Designing a minibinder against a fibulin Ig-like domain

The most distinctive residue of this site was a phenylalanine at the very end of the target chain, the last in an aromatic run of phenylalanine, tryptophan and phenylalanine. The target was a fibulin C-terminal Ig-like domain-containing protein, and the binder was an 84-residue miniprotein. All structures and binding effects here were computed, not measured, and may be mistaken.

Target sequence: MVISLPAIRDFNRPEEIVFLRTAAPAHSAHWPNPHNIIFDIQGGNVQSSFDIVKRYERGAAVGVVRQVKPITGPLQTVLKVAMNHVTSGVISHRNIINLHIFVSKFWF

Starting binder: DYDLLIKARRENGKIKVITLYIRDKSSGKIYKNIYPIRNPNVTEETVKEFAEEQAEMFGTTIEFFEDDDGIYAWSDEKLYKELN

Predicted starting complex, target first:
Amino acid sequence: MVISLPAIRDFNRPEEIVFLRTAAPAHSAHWPNPHNIIFDIQGGNVQSSFDIVKRYERGAAVGVVRQVKPITGPLQTVLKVAMNHVTSGVISHRNIINLHIFVSKFWF
Amino acid sequence: DYDLLIKARRENGKIKVITLYIRDKSSGKIYKNIYPIRNPNVTEETVKEFAEEQAEMFGTTIEFFEDDDGIYAWSDEKLYKELN
């Protein structure tokens, strides 16, 4: 996934930049239990400028990647985001989503 | 490998919004980024410099076109025709 961000100079609150949605299998009558899905950032978080929070949407878990600090480009990073499935307190499965983030020196 | 399309829409002689489309050539996916203009210092020169920056970061080259509605920059005219 590719994202281009402007430099934010009047930054006064977190900016939501990506929504990571759980997909239901077409043949499944059950959604994964959203309480058993944990999102975290595994790497590429330059200057701790990003975080991820969980939101619920129609009973499904949604990972919301946010920019929480201003960044002045030009800059590139690969933000590695994990969607973790937890069973009995242990991660049973993990998906890594690579977000290729390009930050401009221009603000608009 | 990427292709780019940048569209900067003009209203009342001023740039009001910049839209950046990025196509990943391997997957064919198109990513859309919209920048409403809040910075009063943005000019046509700013748009062209931004387009050059994006081309460099994405490893491509761009051509410019301008009409009454705005400024356009693309690496592949087919992308422009597909999205317009």

The binder laid its strands against the target's first strand, from Met1 to Ser4. A binder loop met the target's Trp107 and Phe108, and a helix ran along the target from Phe102 to Phe106. Each variant was made by replacing residues in the best design so far.

1. We begin with glutamate 49 to leucine and phenylalanine 58 to leucine, both in the helix. Glu49 had rested on the target's Phe106, and Phe58 on its Val2 and Phe102. Binding-wise, the variant was predicted to be essentially unchanged, and it was not kept. Both leucines held their phenylalanine partners, though Leu58 lost Val2, and the binder's Glu53 gained the target's Pro74. Aliphatic side chains apparently sufficed at both positions.

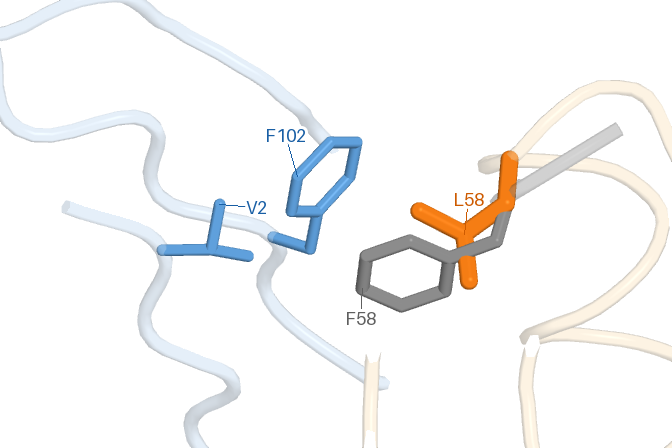
Phenylalanine 58 to leucine near Val2 and Phe102, with the old side chain gray, the new one orange and target residues blue. Throughout, dashed lines are the polar contacts of just the one model drawn; the text counts only contacts that most of the models share.

2. Next came isoleucine 22 to methionine and glutamate 53 to aspartate. Ile22, on the second strand, had touched the target's Val2. Glu53, in the helix, had lain against the target's Ser104 and Phe106, hydrogen bonding to Ser104 and the Lys105 backbone. Here the replacements lowered predicted binding drastically, and no reliable bound arrangement emerged. Aspartate may have been too short for those bonds, but the methionine could have contributed.

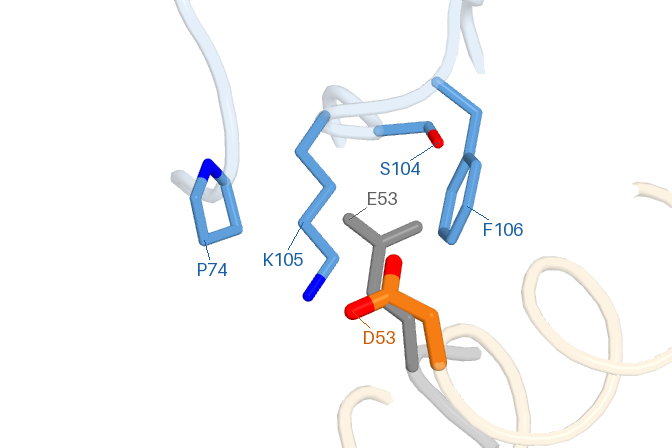
Glutamate 53 to aspartate, with the target's Ser104, Lys105 and Phe106.

3. This variant combined glutamate 53 to lysine with methionine 57 to isoleucine. One helical turn beyond Glu53 and its hydrogen bonds, Met57 had lain on the target's Pro74 and Phe102. Engineered into the best design so far, the pair greatly loosened modelled binding, leaving the binder's placement uncertain. Lysine's charged amine cannot accept hydrogen bonds, and branched isoleucine suits a helix less well, so either might have been responsible.

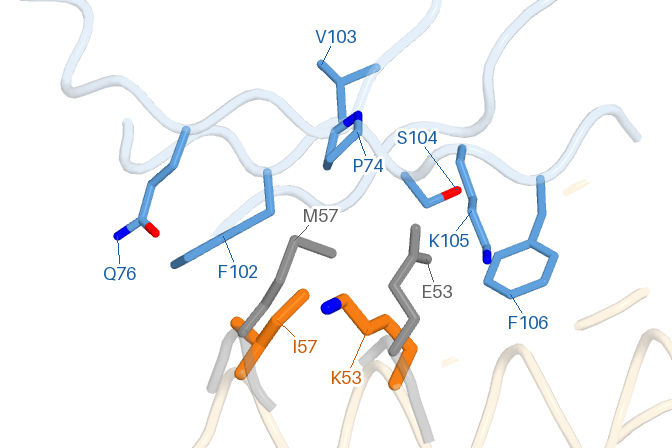
Methionine 57 to isoleucine and glutamate 53 to lysine, near the target's Pro74, Phe102 and Ser104.

4. On the third strand, the replacement was asparagine 33 to serine. Asn33 had sat against the target's Ser4 and hydrogen bonded to its backbone. Compared with the best design so far, predicted binding was judged equivalent, and the asparagine stayed. Serine only grazed Ser4, suggesting that the lost bond had contributed little.

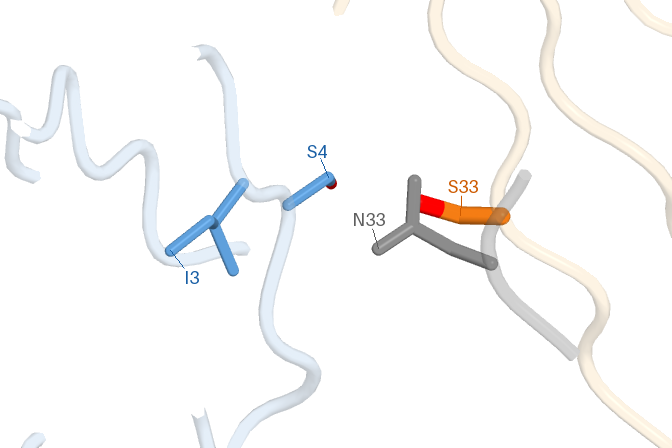
Asparagine 33 to serine, beside the target's Ile3 and Ser4.

5. Then came isoleucine 37 to glutamine, in the loop, and glutamate 49 to alanine. The old residues had touched the target's Phe108 and Phe106, respectively. The variant's affinity was estimated to be close to that of the starting design, which remained the best. Gln37 hardly reached Phe108, while Ala49 still met Phe106. The binder's Thr46 lost Phe106, and its Arg38 formed a salt bridge with the target's Glu15, so gains and losses may have cancelled.

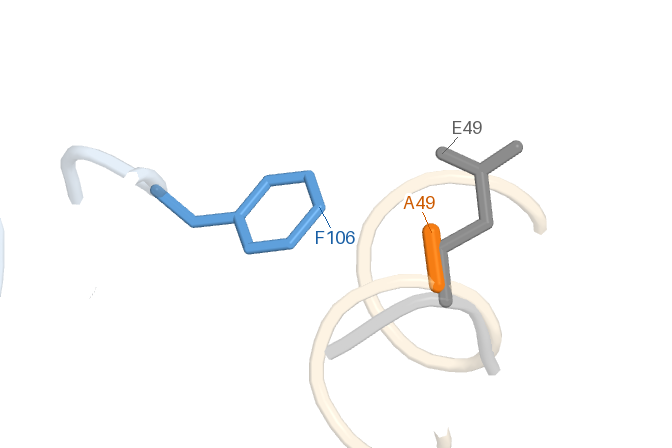
Glutamate 49 to alanine, next to the target's Phe106.

6. Glutamate 53 to methionine was paired with methionine 57 to glutamine. Glu53 had bonded to the target's Ser104 and Lys105, and Met57 had covered its Pro74 and Phe102. In predicted binding, the variant was severely impaired, with no trustworthy complex to inspect. Putting a nonpolar group at a hydrogen-bonding site and a polar one on a hydrophobic patch plausibly mismatched both.

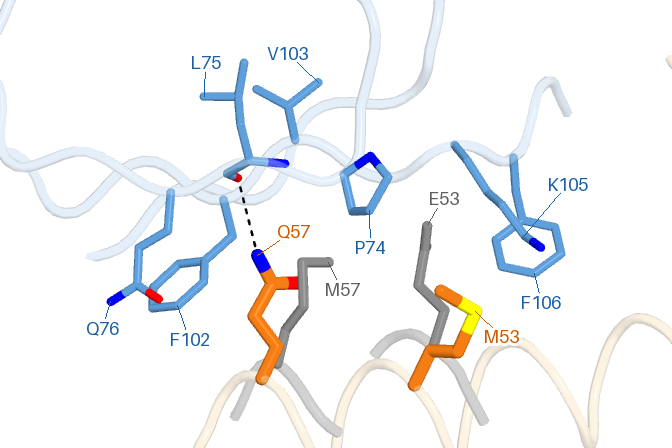
Methionine 57 to glutamine and glutamate 53 to methionine, near the target's Pro74, Phe102 and Lys105.

7. Back in the loop, the replacement was asparagine 39 to lysine. Asn39 had nestled against the target's Trp107 and Phe108, hydrogen bonding to the Trp107 backbone. Here lysine kept computed binding steady and was not adopted. The bond disappeared, as did the contact between the binder's Thr46 and the target's Phe106. Lysine still touched both aromatic residues, which may have been enough.

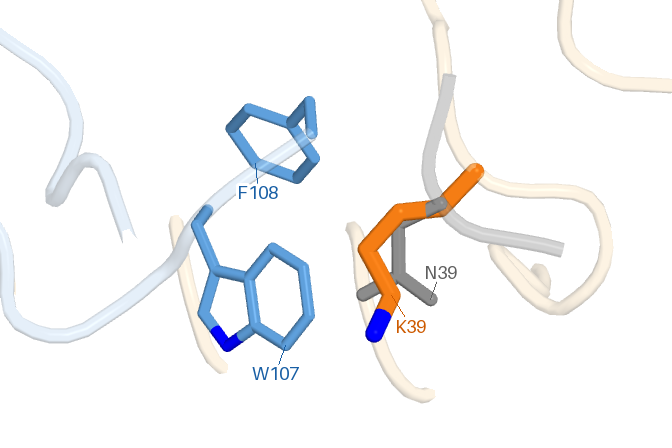
Asparagine 39 to lysine, with the target's Trp107 and Phe108.

8. The next pair was tyrosine 35 to phenylalanine and arginine 38 to phenylalanine. Tyr35, on the third strand, had hydrogen bonded to the target's Ser4 and touched its Pro6 and Phe108. Arg38, in the loop, had made a backbone-to-backbone bond with Phe108. Together, the replacements tightened predicted binding, and both were carried forward. Phe35 gave up the hydrogen bonds but packed against Ser4, Pro6 and Phe108, while Phe38 only brushed Phe108 in this model. A purely nonpolar ring may have suited the patch, though neither replacement was tested alone.

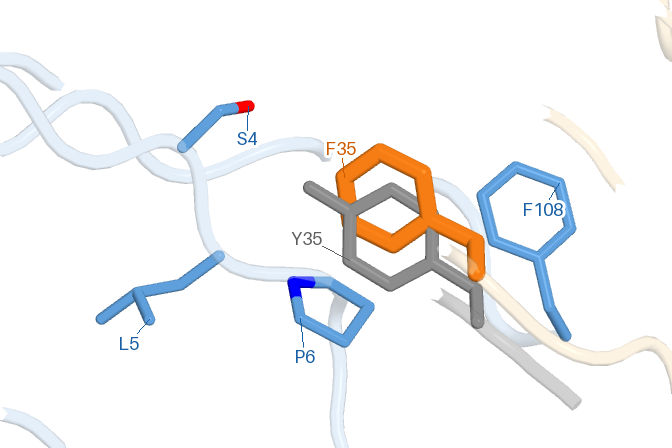
Tyrosine 35 to phenylalanine, among the target's Ser4, Pro6 and Phe108.

9. On the same strand came tyrosine 31 to valine. The tyrosine had covered the target's Met1 and Val2. Against the best design so far, modelled binding was judged worse. Valine scarcely reached Val2, and other contacts slipped, including the bond from the binder's Asn33 to the target's Ser4. A large side chain probably helped seat this edge of the interface.

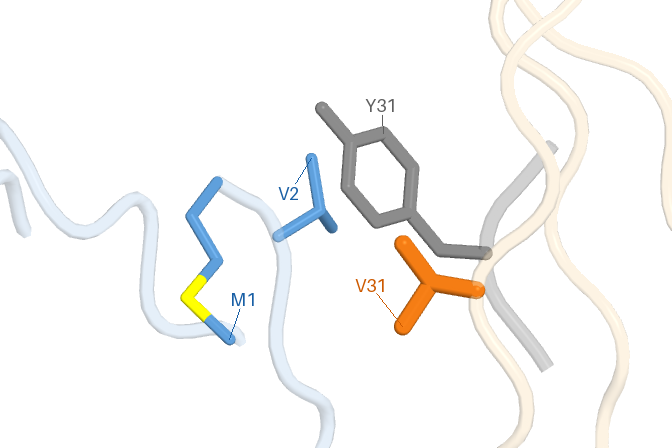
Tyrosine 31 to valine, by the target's Met1 and Val2.

10. We return to the helix for phenylalanine 58 to tyrosine, where the ring had contacted the target's Val2 and Phe102. The variant's affinity was estimated to be higher, making it the best design so far. Tyr58 kept both contacts and added a hydrogen bond to the target's Ser4. That bond likely explained the gain, although the binder's Glu53 lost touch with the target's Pro74.

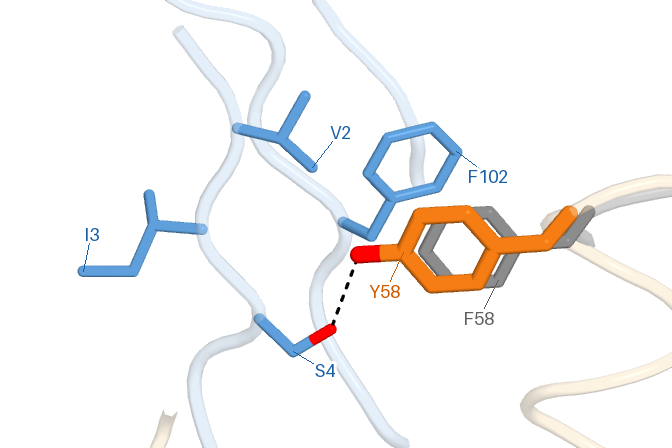
Phenylalanine 58 to tyrosine, with the target's Val2, Ser4 and Phe102.

11. Tyrosine 31 to tryptophan came with glutamate 49 to glutamine. Tyr31 had lain over the target's Met1 and Val2, and Glu49 against its Phe106. Binding-wise, the prediction was about the same, so neither was retained. Both new residues kept those contacts. Another large ring seemed to serve at position 31, and position 49 again appeared not to need a charge.

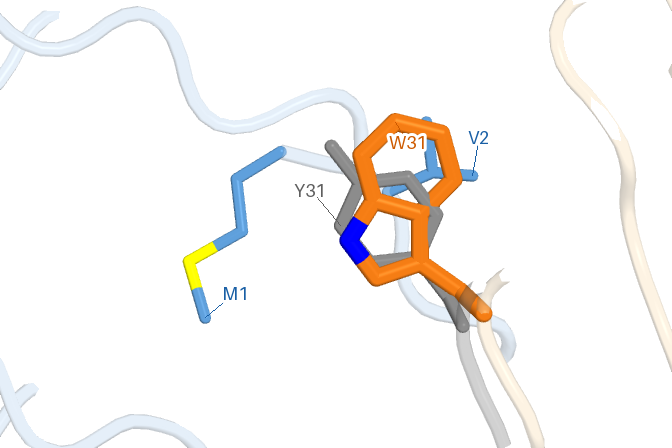
Tyrosine 31 to tryptophan, by the target's Met1 and Val2.

12. Glutamate 53 to tryptophan was made on its own, at the residue that had bonded to the target's Ser104 and Lys105. Here the replacement lowered expected binding sharply, and no dependable binding geometry was found. This time position 53 alone was responsible. Bulk may have mattered, but the four substitutes tried suggested a need for both glutamate's reach and its hydrogen-bond acceptors.

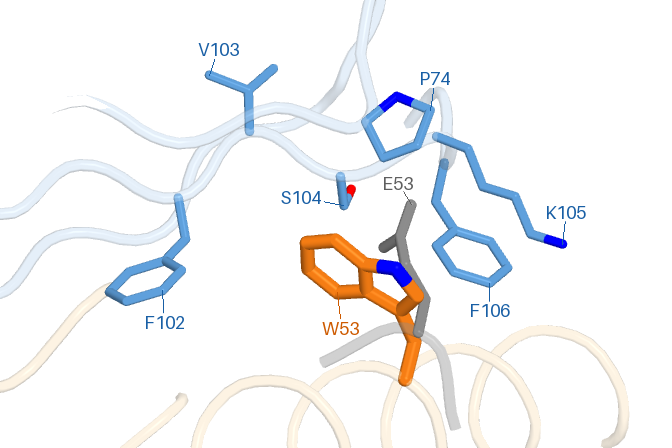
Glutamate 53 to tryptophan, near the target's Ser104, Lys105 and Phe106.

13. Next were valine 42 to isoleucine and tyrosine 58 to glutamate. Val42, in the loop, had touched the target's Phe108, while Tyr58 had met its Val2, Ser4 and Phe102. Built into the best design so far, the pair preserved predicted binding but was not kept. Ile42 still touched Phe108, and Glu58 retained only Phe102. The binder's Tyr2 now reached the target's Phe102 and hydrogen bonded to its His100, perhaps compensating.

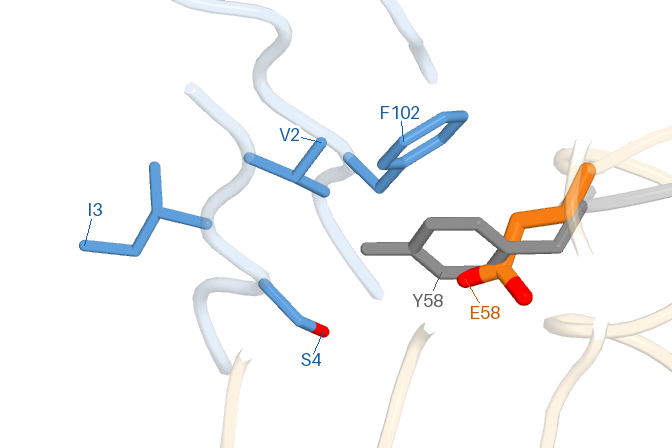
Tyrosine 58 to glutamate, with the target's Val2, Ser4 and Phe102.

14. This variant joined leucine 20 to isoleucine with phenylalanine 38 to alanine. Leu20, on the second strand, had skimmed the target's Ser4. Phe38, as modelled in the best design so far, had a backbone bond to the target's Phe108. Computed binding was judged equivalent, and neither was adopted. Ile20 sat closer to Ser4, and the binder's Val42 lost Phe108. Ala38 kept the backbone bond, suggesting that the ring was dispensable.

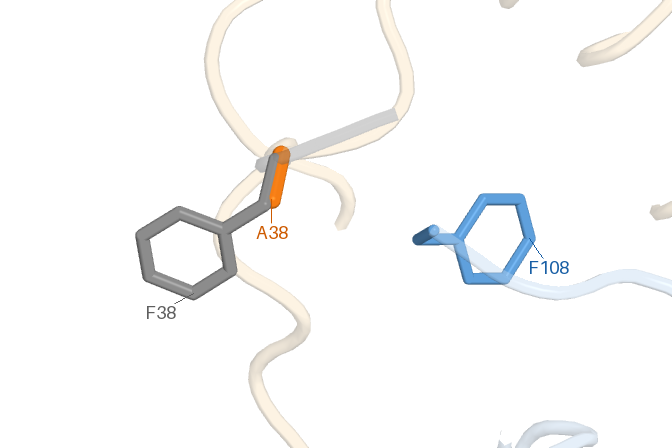
Phenylalanine 38 to alanine, beside the target's Phe108.

15. Leucine 20 to valine followed, at that same glancing contact with the target's Ser4. The variant's affinity was estimated to be lower than that of the best design so far. Valine touched Ser4 just as lightly, so the contacts did not explain the drop. The smaller side chain may have left the binder itself less well packed.

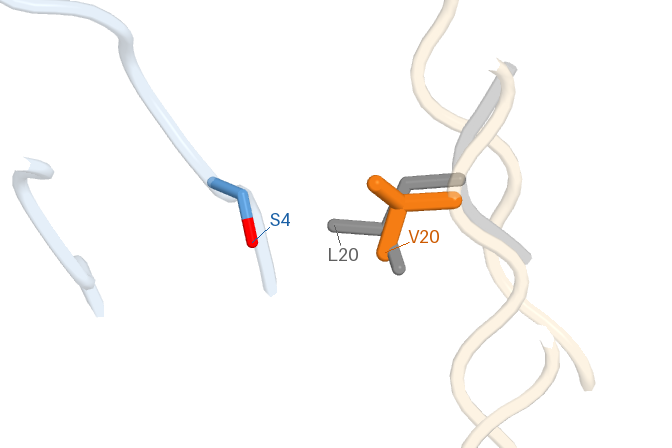
Leucine 20 to valine, near the target's Ser4.

16. Asparagine 39 to aspartate changed the residue that had bonded to the target's Trp107 backbone and touched Trp107 and Phe108. In modelled binding, this variant was impaired. Aspartate kept only a faint contact with Phe108. Since lysine had shed the bond without penalty, the likelier causes were lost aromatic packing or a negative charge near the target's terminal carboxylate.

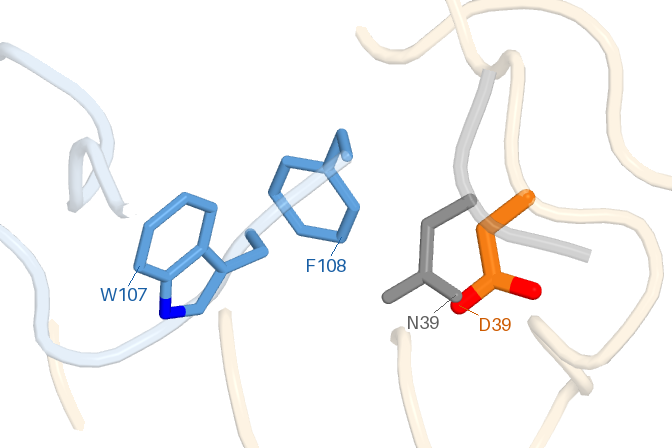
Asparagine 39 to aspartate, with the target's Trp107 and Phe108.

17. Asparagine 39 to aspartate was then combined with methionine 57 to phenylalanine. Asn39 had met the target's Trp107 and Phe108, and Met57 its Pro74, Phe102 and Val103. Here the pair lowered predicted binding. Asp39 traded its aromatic neighbors for a salt bridge with the target's Arg9, while Phe57 added contacts with the target's Gln76 and Ser104. The aspartate had been unfavorable alone, so the phenylalanine's own effect remained unclear.

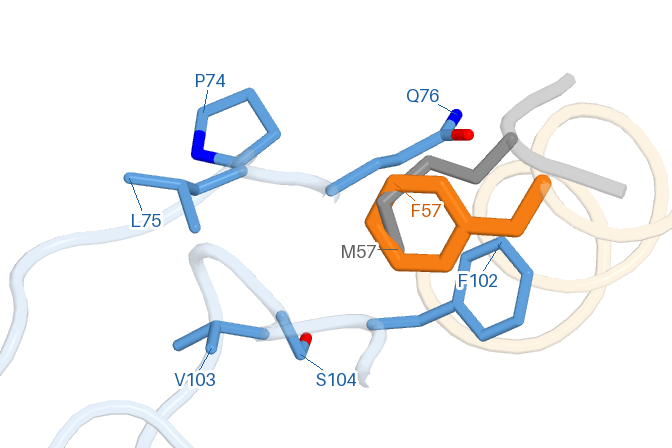
Methionine 57 to phenylalanine, among the target's Pro74, Gln76, Phe102 and Val103.

18. Isoleucine 22 to threonine came with phenylalanine 38 to tyrosine. Ile22 had rested on the target's Val2, and the Phe38 backbone had bonded to its Phe108. Introduced into the best design so far, they loosened computed binding. Both new residues barely reached those partners, and the binder's Gln54 lost its hydrogen bond to the target's Ser4. Polar threonine was plausibly a poor neighbor for valine, but the two effects could not be separated.

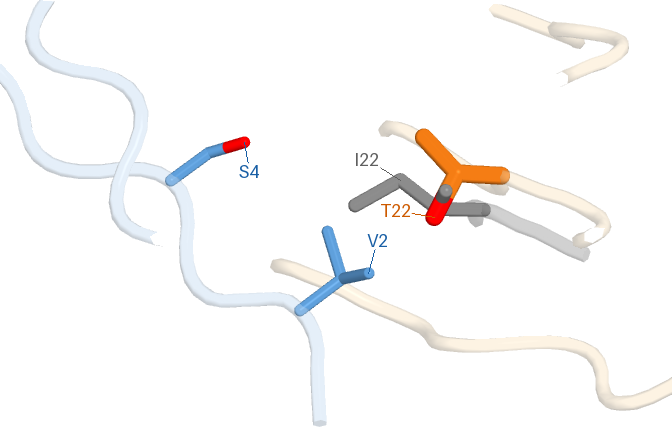
Isoleucine 22 to threonine, near the target's Val2 and Ser4.

19. Asparagine 33 to glutamine was paired with tyrosine 58 to methionine. Asn33 had touched the target's Ile3 and Ser4, bonding to the Ser4 backbone, and Tyr58 had met its Val2, Ser4 and Phe102. Predicted binding was judged better, and both were carried forward. Gln33 kept the same contacts, while Met58 held only Phe102. The binder's Tyr2 again reached the target's His100 and Phe102, though its Phe35 lost Ser4 and its Val42 lost Phe108. A slimmer residue at 58 may have admitted Tyr2, but glutamate had done so without a net gain, leaving the credit unsettled.

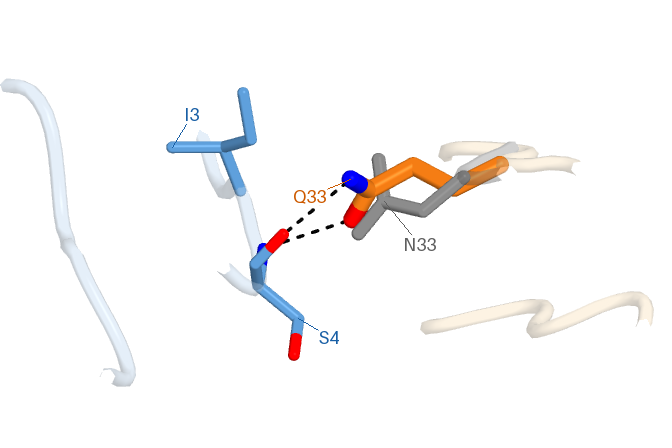
Asparagine 33 to glutamine, beside the target's Ile3 and Ser4.

That last variant was the best overall. It differed from the start by Gln33, Phe35, Phe38 and Met58, and was predicted to bind far better, with a confidently modelled interface.

Final binder: DYDLLIKARRENGKIKVITLYIRDKSSGKIYKQIFPIFNPNVTEETVKEFAEEQAEMMGTTIEFFEDDDGIYAWSDEKLYKELN

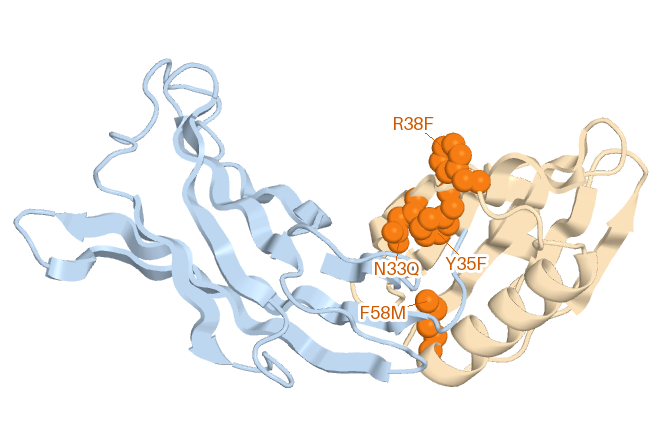
The final complex, with the target pale blue, the binder pale orange and side chains that differ from the start as orange spheres.

So what did this target want? Above all, the predictions favored glutamate at binder position 53, bonding to the target's Ser104 and Lys105 backbone. They favored a large aromatic at 31 over the target's Met1 and Val2 and, from paired replacements only, phenylalanine at 35 against its Pro6 and Phe108, isoleucine at 22 and methionine at 57. Position 39 did best with a residue that stayed against the target's Trp107 and Phe108, such as asparagine or lysine. At 58, tyrosine improved on phenylalanine, and methionine did better still when accompanied by Gln33. Position 49 was permissive, and 38 seemed to work mainly through its backbone. The binder's Ile18 and Phe50 also met the target's aromatic tail, and Gln54 bonded to its Ser4, but these were never varied. The predictions argued against aspartate at 39, valine at 20 or 31 and, most strongly, giving up Glu53.